# Redesigning a nanobody against a Vibrio tetratricopeptide repeat protein

The target, a Vibrio tetratricopeptide repeat protein or possibly one domain of it: MDNVEFHLAKAVIHYLSEEYADAESIFEKLSSDGNLEGRYHLASMHILSLTSKSSVRKGIELYQSAAESGHVNSQVELGNIYYEDIYRRPNLKKAKHWFARSPHIMINI

The starting binder, a 114-residue nanobody: QVQLVESGGGLVQAGGSLRLSCAASGSISGVKSMGWYRQAPGKQRELVAAISSSGIIKYADSVKGRFTLSRDNAKNTVYLQMNSLKPEDTAVYYCNVKKYRAYWGQGTQVTVSS

Backbone model:
């Protein structure tokens, strides 16, 4: 397991154990180093409000950054957020934009 | 937009086994974890077992070696095989799916009698 894979696995174990501060610390380091999977996980923790540092705005910014760099699960999550009005008014134009760039999403909308 | 269908609970004698299943449907891309929590009367809900999208599994210490979590990706279903059941395992078991928010099943009662 390479160094990045090891740190990702460790952070995920913390996350599954609800040790959110520890998970967040590792994901923050990975994100700051440019790791898109770490950034995606960090964004998710912000959206779920899992720590005192959590912020929906920050989570969306992190998803946006990862999605613009081609991270597929981040593109899907942005699409879901804009479609479902979870944290803002729905924006179907933005939702369709991000869904269209993801290979995991049904396109017939 | 994630729908969860739980099954498999019931009444069983101590030492027995049960298998819980939870099928997820709807908008399931990007799921970060799937698993089971339980809540006994008068207690807080606690993690039983969860599996990450990459296949990493965490078990509560109280169930290690007795419970096995598995996932069928084709069916988007997780299973909890519960062996060597004890009266203290009696609880409502909730399926949990996390993505951009947490989704919870309706809960299924597991009762272990001595």
């Amino acid at each position: 397991m390479d160094n990045v894979e090891f740190h990702l696995a460790k952070a995920v174990i913390h996350y599954l154990s609800e040790e959110y501060a520890d998970a967040e610390s590792i994901f923050e380091k990975l994100s700051s180093d440019g790791n898109l999977e770490g950034r995606y996980h960090l964004a998710s923790m912000h959206i779920l409000s899992l720590t005192s540092k959590s912020s929906v705005r920050k989570g969306i910014e992190l998803y946006q950054s990862a999605a613009e760099s081609g991270h597929v699960n981040s593109q899907v999550e942005l699409g879901n957020i804009y479609y479902e009005d979870i944290y803002r008014r729905p924006n179907l134009k933005k939702a369709k934009h991000w869904f269209a760039r993801s290979p995991h999403i049904m396109i017939n909308i | 937009q994630v729908q969860l269908v739980e099954s498999g609970g019931g009444l069983v004698q101590a030492g027995g086994s049960l298998r819980l299943s939870c099928a997820a449907s709807g908008s399931i891309s990007g799921v970060k974890s799937m698993g089971w929590y339980r809540q006994a009367p008068g207690k807080q809900r606690e993690l039983v077992a969860a599996i990450s999208s990459s296949g990493i599994i965490k078990y509560a210490d109280s169930v290690k070696g007795r419970f096995t979590l598995s996932r069928d990706n084709a069916k988007n279903t997780v299973y909890l095989q519960m062996n060597s059941l004890k009266p203290e395992d009696t609880a409502v078991y909730y399926c949990n799916v996390k993505k951009y928010r947490a989704y919870w099943g309706q809960g299924t009662q597991v009762t272990v009698s001595s």

The site is largely helical. At one end, the binder's CDR2 sets I56 against the target's hydrophobic A9, V12, I13 and L16. In the middle, CDR1 meets the target's Y40 and H41. CDR3 stretches from the target's Y15 to an acidic patch around E77 and E84.

Numbering is sequential along each chain rather than by an antibody convention. All structures and binding effects here are computed estimates, and only experiments could confirm them.

## G30N and R101K

The first candidate combines G30N in CDR1 with R101K in CDR3, and predicted binding is essentially unchanged. G30 originally hydrogen-bonds through its backbone to the target's Y40, while R101 rests against the target's I86. Asparagine adds a polar side chain and lysine preserves the charge, but their placement is uncertain. The starting design stays.

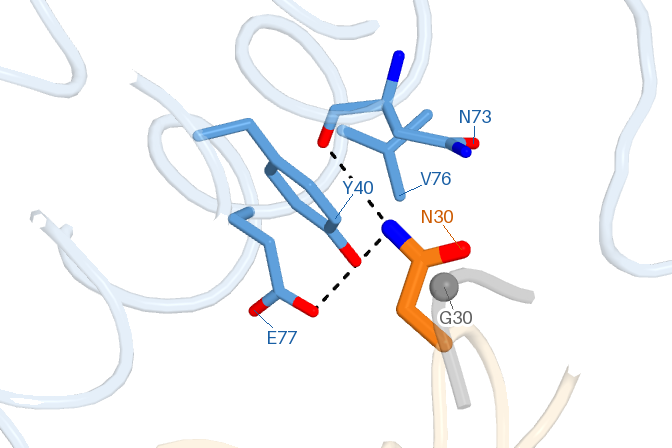
G30N near the target's Y40, N73, V76 and E77, with the old side chain in gray, the new in orange and target residues in blue. Throughout, dashed lines are the polar contacts of just the one model drawn; the text follows the consensus of the predictions, so the two can differ.

## S29V and K98R

Pairing S29V in CDR1 with K98R in CDR3 is predicted to diminish binding. S29 only grazes the target, and K98 leans on the target's Y15. Valine removes a hydroxyl and arginine keeps the positive charge, but with no reliable pose, neither can be blamed. The pair is dropped.

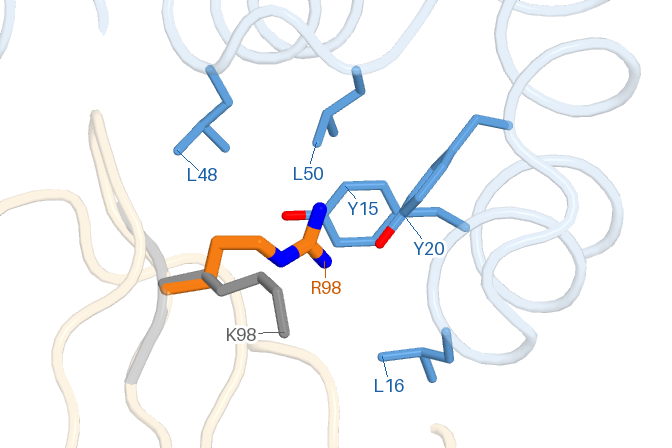
K98R overlaid on the earlier pose, near the target's Y15, L16 and Y20.

## I56V, Y100F and Y103M

Expected affinity holds about level with I56V in CDR2 plus Y100F and Y103M in CDR3. Valine keeps position 56 hydrophobic, and Y103 has little contact to lose. Phenylalanine retains Y100's ring but lacks a hydroxyl to offer the target's E84. That may be tolerable, though the pose is uncertain. None is kept.

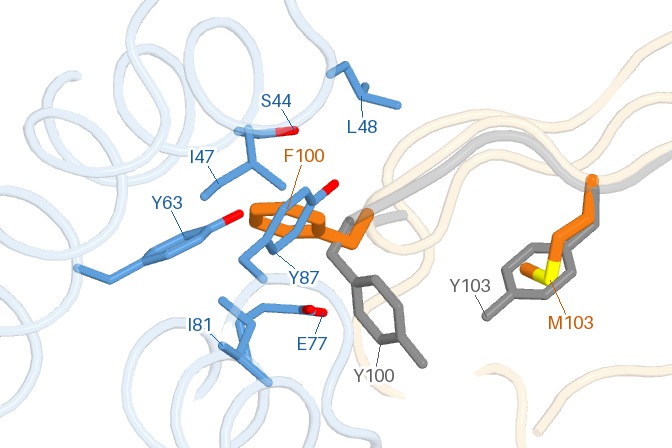
Y100F and Y103M overlaid on the earlier pose, near the target's I47, L48, E77 and I81.

## G30S, Y100S and A102G

This candidate carries G30S in CDR1 with Y100S and A102G in CDR3, and is expected to reduce affinity. Y100 spans the target's E77, N80, E84 and I86, which serine is too short to do. Lost ring packing is a plausible cause, although the pose is unresolved and the other replacements also alter loop flexibility.

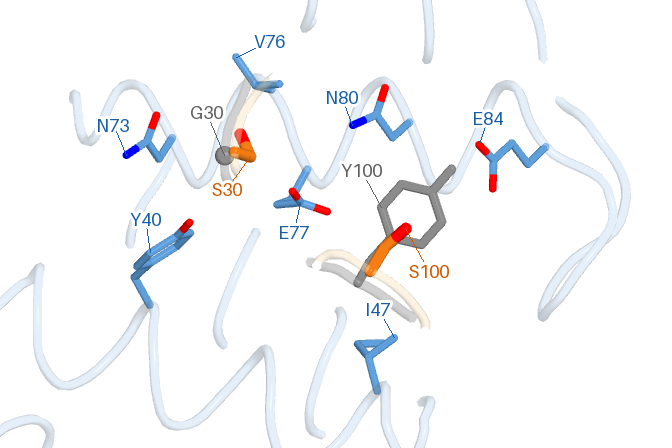
Y100S and G30S beside the target's Y40, E77, N80 and E84.

## I56D and K98I

Together, I56D and K98I are predicted to diminish binding. Aspartate would bring a charge to the target's hydrophobic patch around V12 and L16, while isoleucine shortens and neutralizes the side chain beside the target's Y15. Either could be costly, and no dependable pose separates them. The starting design remains the best so far.

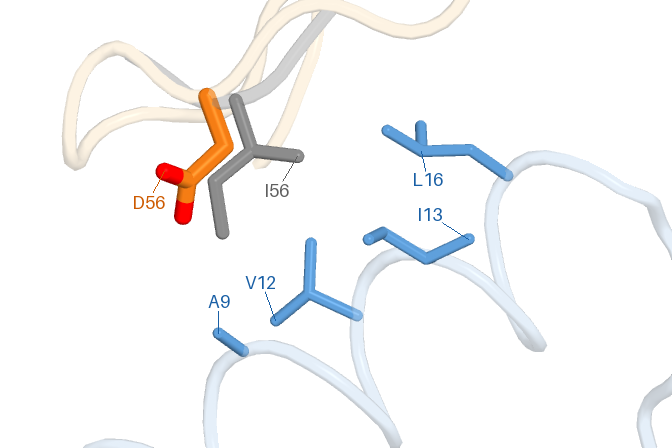
I56D beside the target's A9, V12, I13 and L16.

## K98R and A102E

K98R returns with A102E, also in CDR3, and the pair is predicted to boost binding. Arginine keeps the contact with the target's Y15 and adds a hydrogen bond to its Y20, a job suited to the broad guanidinium tip. E102, like the alanine before it, only brushes the target's L48.

Elsewhere, the binder's K32 gains contact with the target's S44, and Y100's backbone bonds to the target's E77. The framework's Y37 loses its hydrogen bond to the target's E18. Since K98R fared worse alongside S29V, the credit belongs to this pair, which becomes the best design so far.

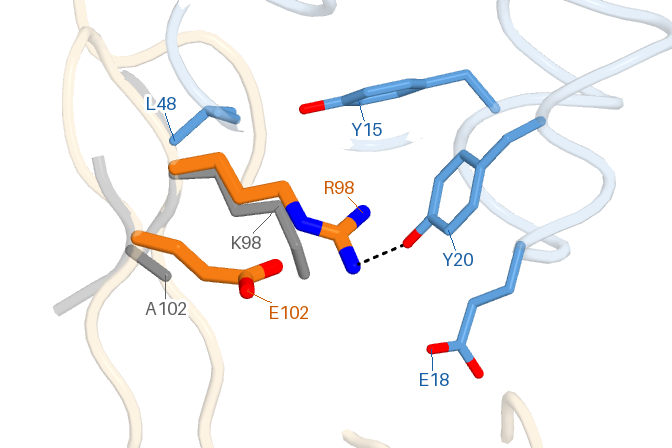
K98R and A102E with the target's Y15, E18, Y20 and L48.

## S52E, R98Q and Y100N

Combining S52E in CDR2 with R98Q and Y100N is expected to reduce affinity sharply. No clear pose emerges, but each is suspect. Glutamate puts a charge near the target's V12 and L16, glutamine may fall short of its Y20, and asparagine gives up the ring lying along its E77, N80, I81 and E84.

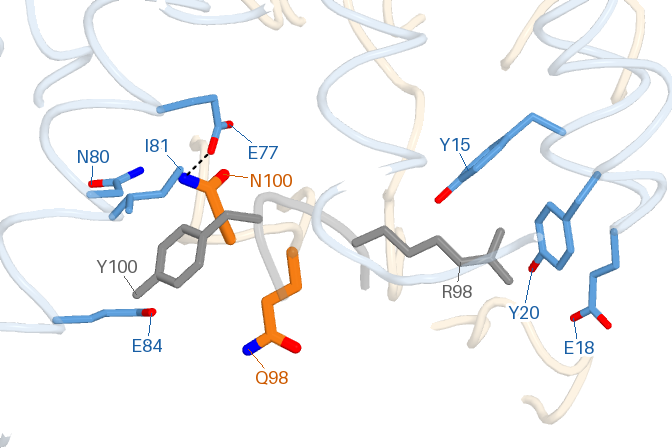
Y100N and R98Q near the target's Y15, Y20, E77 and E84.

## G30N and R98Y

G30N with R98Y is predicted to diminish binding greatly. G30 now only skims the target's Y40 and E77, whereas R98 engages its Y15 and Y20. A rigid tyrosine may be unable to mimic arginine's flexible reach, though the candidate cannot be placed reliably.

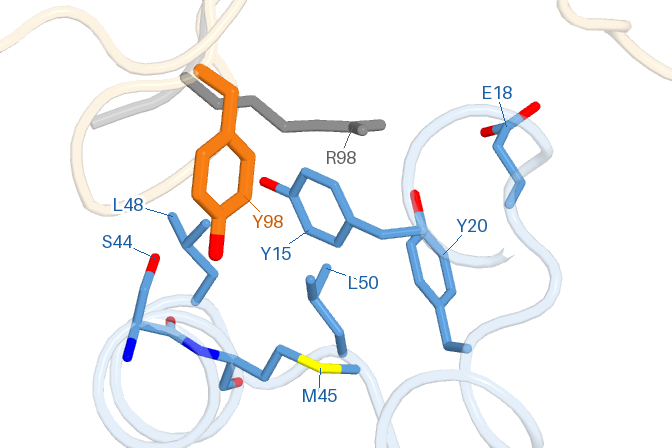
R98Y overlaid on the earlier pose, near the target's Y15, Y20 and L48.

## R98E and K99E

A large drop in expected affinity follows R98E and K99E, which reverse neighboring charges in CDR3. Glutamate cannot donate hydrogen bonds as R98 does, and K99 lies close to the target's E77. Repulsion from this acidic surface is a reasonable guess in the absence of a trustworthy pose.

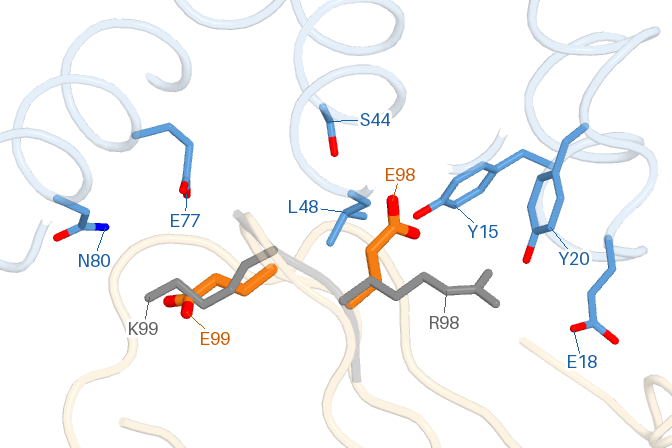
R98E and K99E overlaid on the earlier pose, near the target's Y15, E18, Y20 and E77.

## S33R and R98Y

Tried with S33R in CDR1, R98Y is again predicted to diminish binding, though less severely. S33 makes only light contact with the target's Y15 and L16, and where a long arginine would go is unclear. Both R98Y candidates lose ground, hinting that the ring is a poor substitute. K98R and A102E remain the only replacements kept.

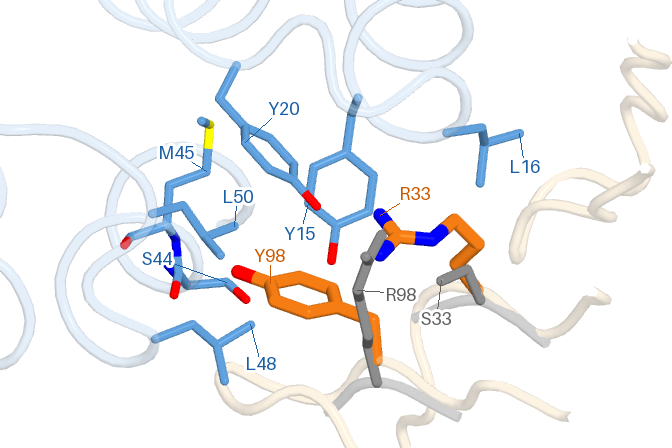
R98Y and S33R overlaid on the earlier pose, near the target's Y15, L16 and Y20.

## G30N, K32I and R101K

G30N and R101K reappear with K32I in CDR1, and the trio is expected to enhance affinity. Isoleucine gives up lysine's hydrogen bond to the target's H41, but keeps contact with Y40, H41 and S44 and adds Y15. A compact hydrophobic side chain plausibly suits these aromatic surroundings better than a charged one.

K101 forms a salt bridge with the target's E84, which R101 only brushed. N30 stays peripheral, and the binder's R98 gains contact with the target's L48. The earlier neutral result for G30N and R101K points toward K32I, but the background has changed since then. All three carry forward.

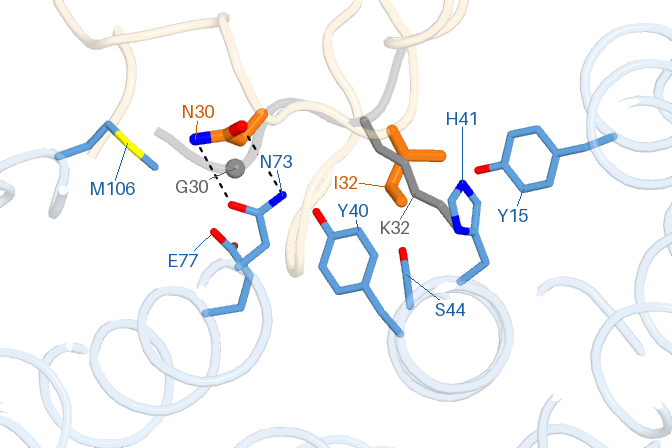
K32I and G30N among the target's Y15, Y40, H41, S44 and N73.

## A50Y and R98M

Introducing A50Y in CDR2 and R98M is predicted to diminish binding substantially. R98 now hydrogen-bonds to both Y15 and Y20 of the target, which methionine cannot be expected to match. Tyrosine may also crowd the target's L16, lightly touched by A50. The pose is too uncertain to confirm either idea.

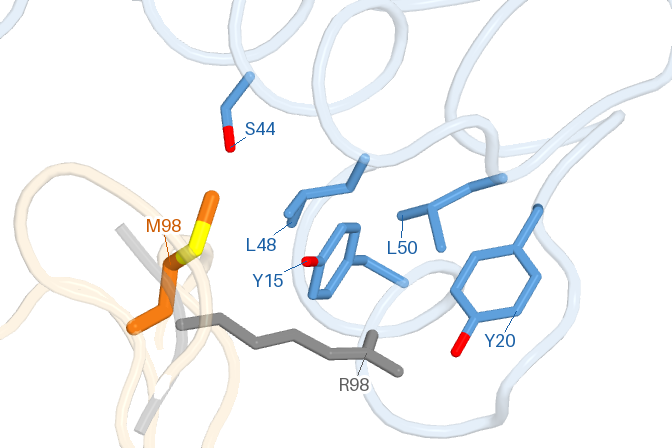
R98M overlaid on the earlier pose, near the target's Y15, Y20 and L48.

## S52F and Y100F

With S52F and Y100F, expected affinity falls, and the nanobody docks differently. Position 52 moves from the target's V12 and L16 to its E84 and I86. F100 leaves the acidic patch for the target's Y15, L16 and H41, with a backbone hydrogen bond to Y40. Since Y100F appeared in a neutral candidate, the bulk at 52 may be driving the shift. Neither is kept.

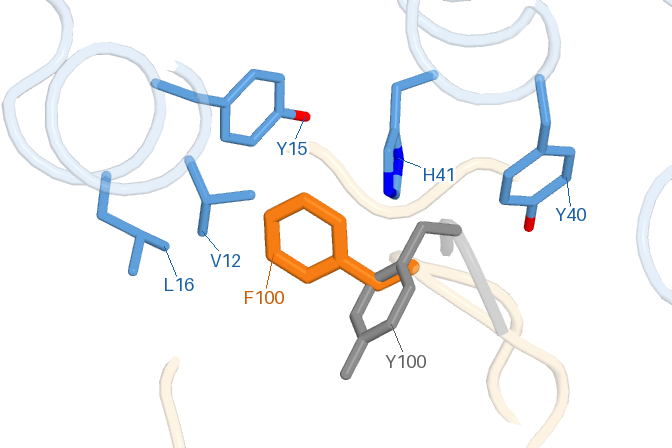
Y100F with the old binder overlaid on the new pose, near the target's Y15, L16, Y40 and H41.

## I32W, S52M and R98V

The set I32W, S52M and R98V is expected to reduce affinity markedly. Tryptophan extends to the target's M45 and L48 and hydrogen-bonds to H41, while methionine settles against its V12, Y15 and L16. However, V98 retains only the target's L48, losing the bonds to Y15 and Y20, and K101's salt bridge disappears. The added packing apparently cannot repay those polar losses.

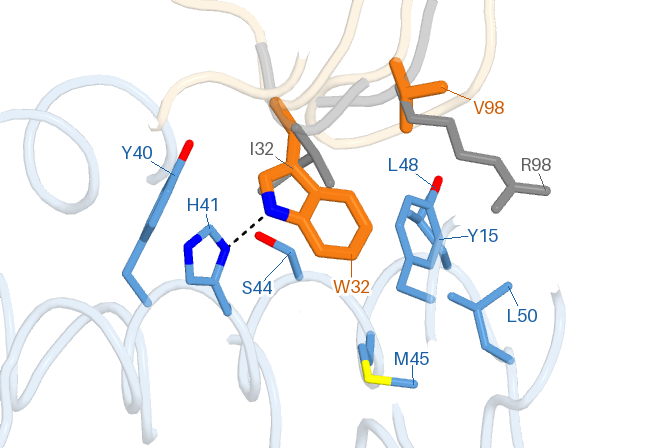
I32W and R98V among the target's Y15, Y40, H41, M45 and L48.

## S52R and Y100G

S52R plus Y100G is predicted to diminish binding steeply. Glycine removes the ring that contacts the target's Y63, E77, N80, I81 and E84, and probably loosens CDR3. Arginine adds bulk and charge beside the target's V12 and L16. Both explanations are tentative, as no stable placement is found.

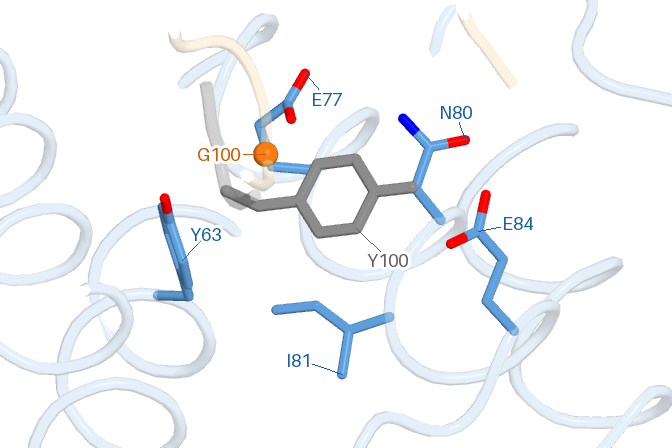
Y100G overlaid on the earlier pose, near the target's Y63, E77, N80, I81 and E84.

## S27L, A50W and R98F

Expected affinity plunges with S27L in CDR1, A50W and R98F. S27 has no consistent target contact by now. Tryptophan may be too large beside the target's L16, and phenylalanine cannot supply arginine's hydrogen bonds to its tyrosines. The pose is unresolved, and the best design so far stands.

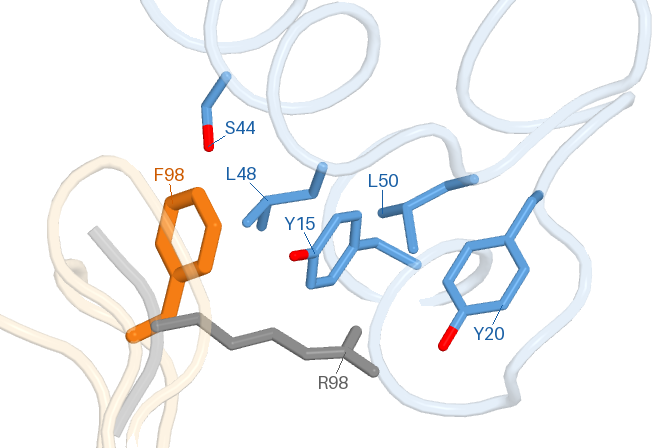
R98F overlaid on the earlier pose, near the target's Y15, Y20, L48 and L50.

## M34A and I51V

M34A in CDR1 and I51V in CDR2 are predicted to boost binding. Neither position consistently contacts the target, before or after, so direct contacts do not explain the gain. Smaller side chains may let the loops resettle: the binder's S53 gains a hydrogen bond to the target's E37, and R98 shifts its packing from the target's Y15 to L50. Both replacements are kept.

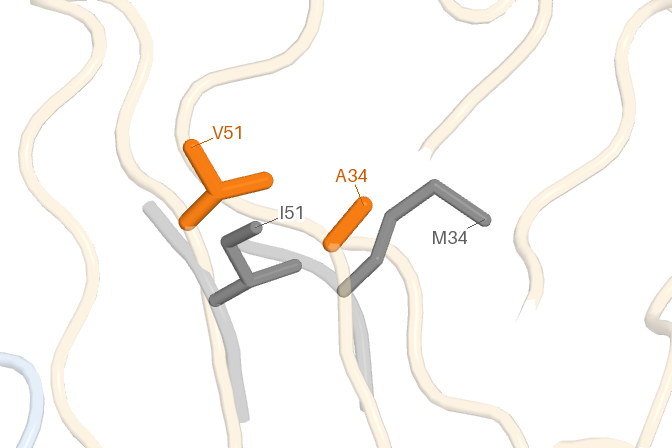
I51V and M34A, with no target residue close enough to be drawn.

## The final design

The best design overall carries G30N, K32I, M34A, I51V, K98R, R101K and A102E: QVQLVESGGGLVQAGGSLRLSCAASGSISNVISAGWYRQAPGKQRELVAAVSSSGIIKYADSVKGRFTLSRDNAKNTVYLQMNSLKPEDTAVYYCNVRKYKEYWGQGTQVTVSS

It is predicted to bind far more strongly than the starting nanobody, with moderate confidence in the modelled interface.

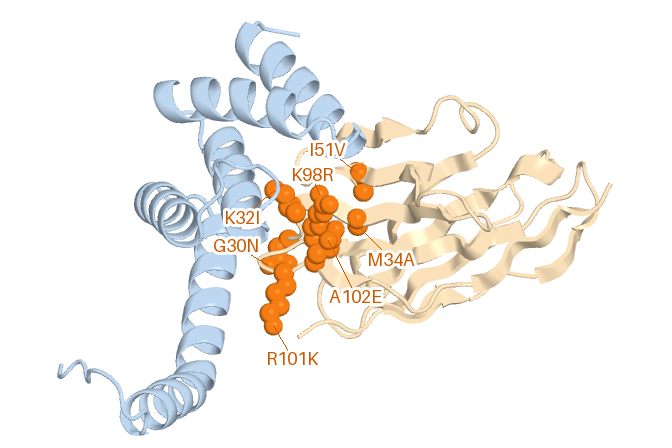
The final complex, with the target in pale blue, the binder in pale orange and side chains that differ from the start as orange spheres.

## What this target wants from a binder

In CDR3, the predictions favor arginine at 98, hydrogen-bonding to the target's Y15 and Y20 while lying against its L48 and L50. They favor an aromatic ring at 100, with tyrosine covering the target's E77, N80, I81 and E84. Lysines on either side suit that acidic patch, K99 beside E77 and K101 pairing with E84.

In the other loops, they favor compact hydrophobic side chains: I32 against the target's Y40, H41 and S44, and I56 against its A9, V12 and I13. The binder's S53 adds a hydrogen bond to the target's E37, while N30 and K58 rest on its V76 and L16, respectively.

The predictions disfavor giving up R98, removing the ring at 100, enlarging 50 or 52, and putting acids at 56 or 99. Every candidate changed several positions, so these preferences are inferences from combinations.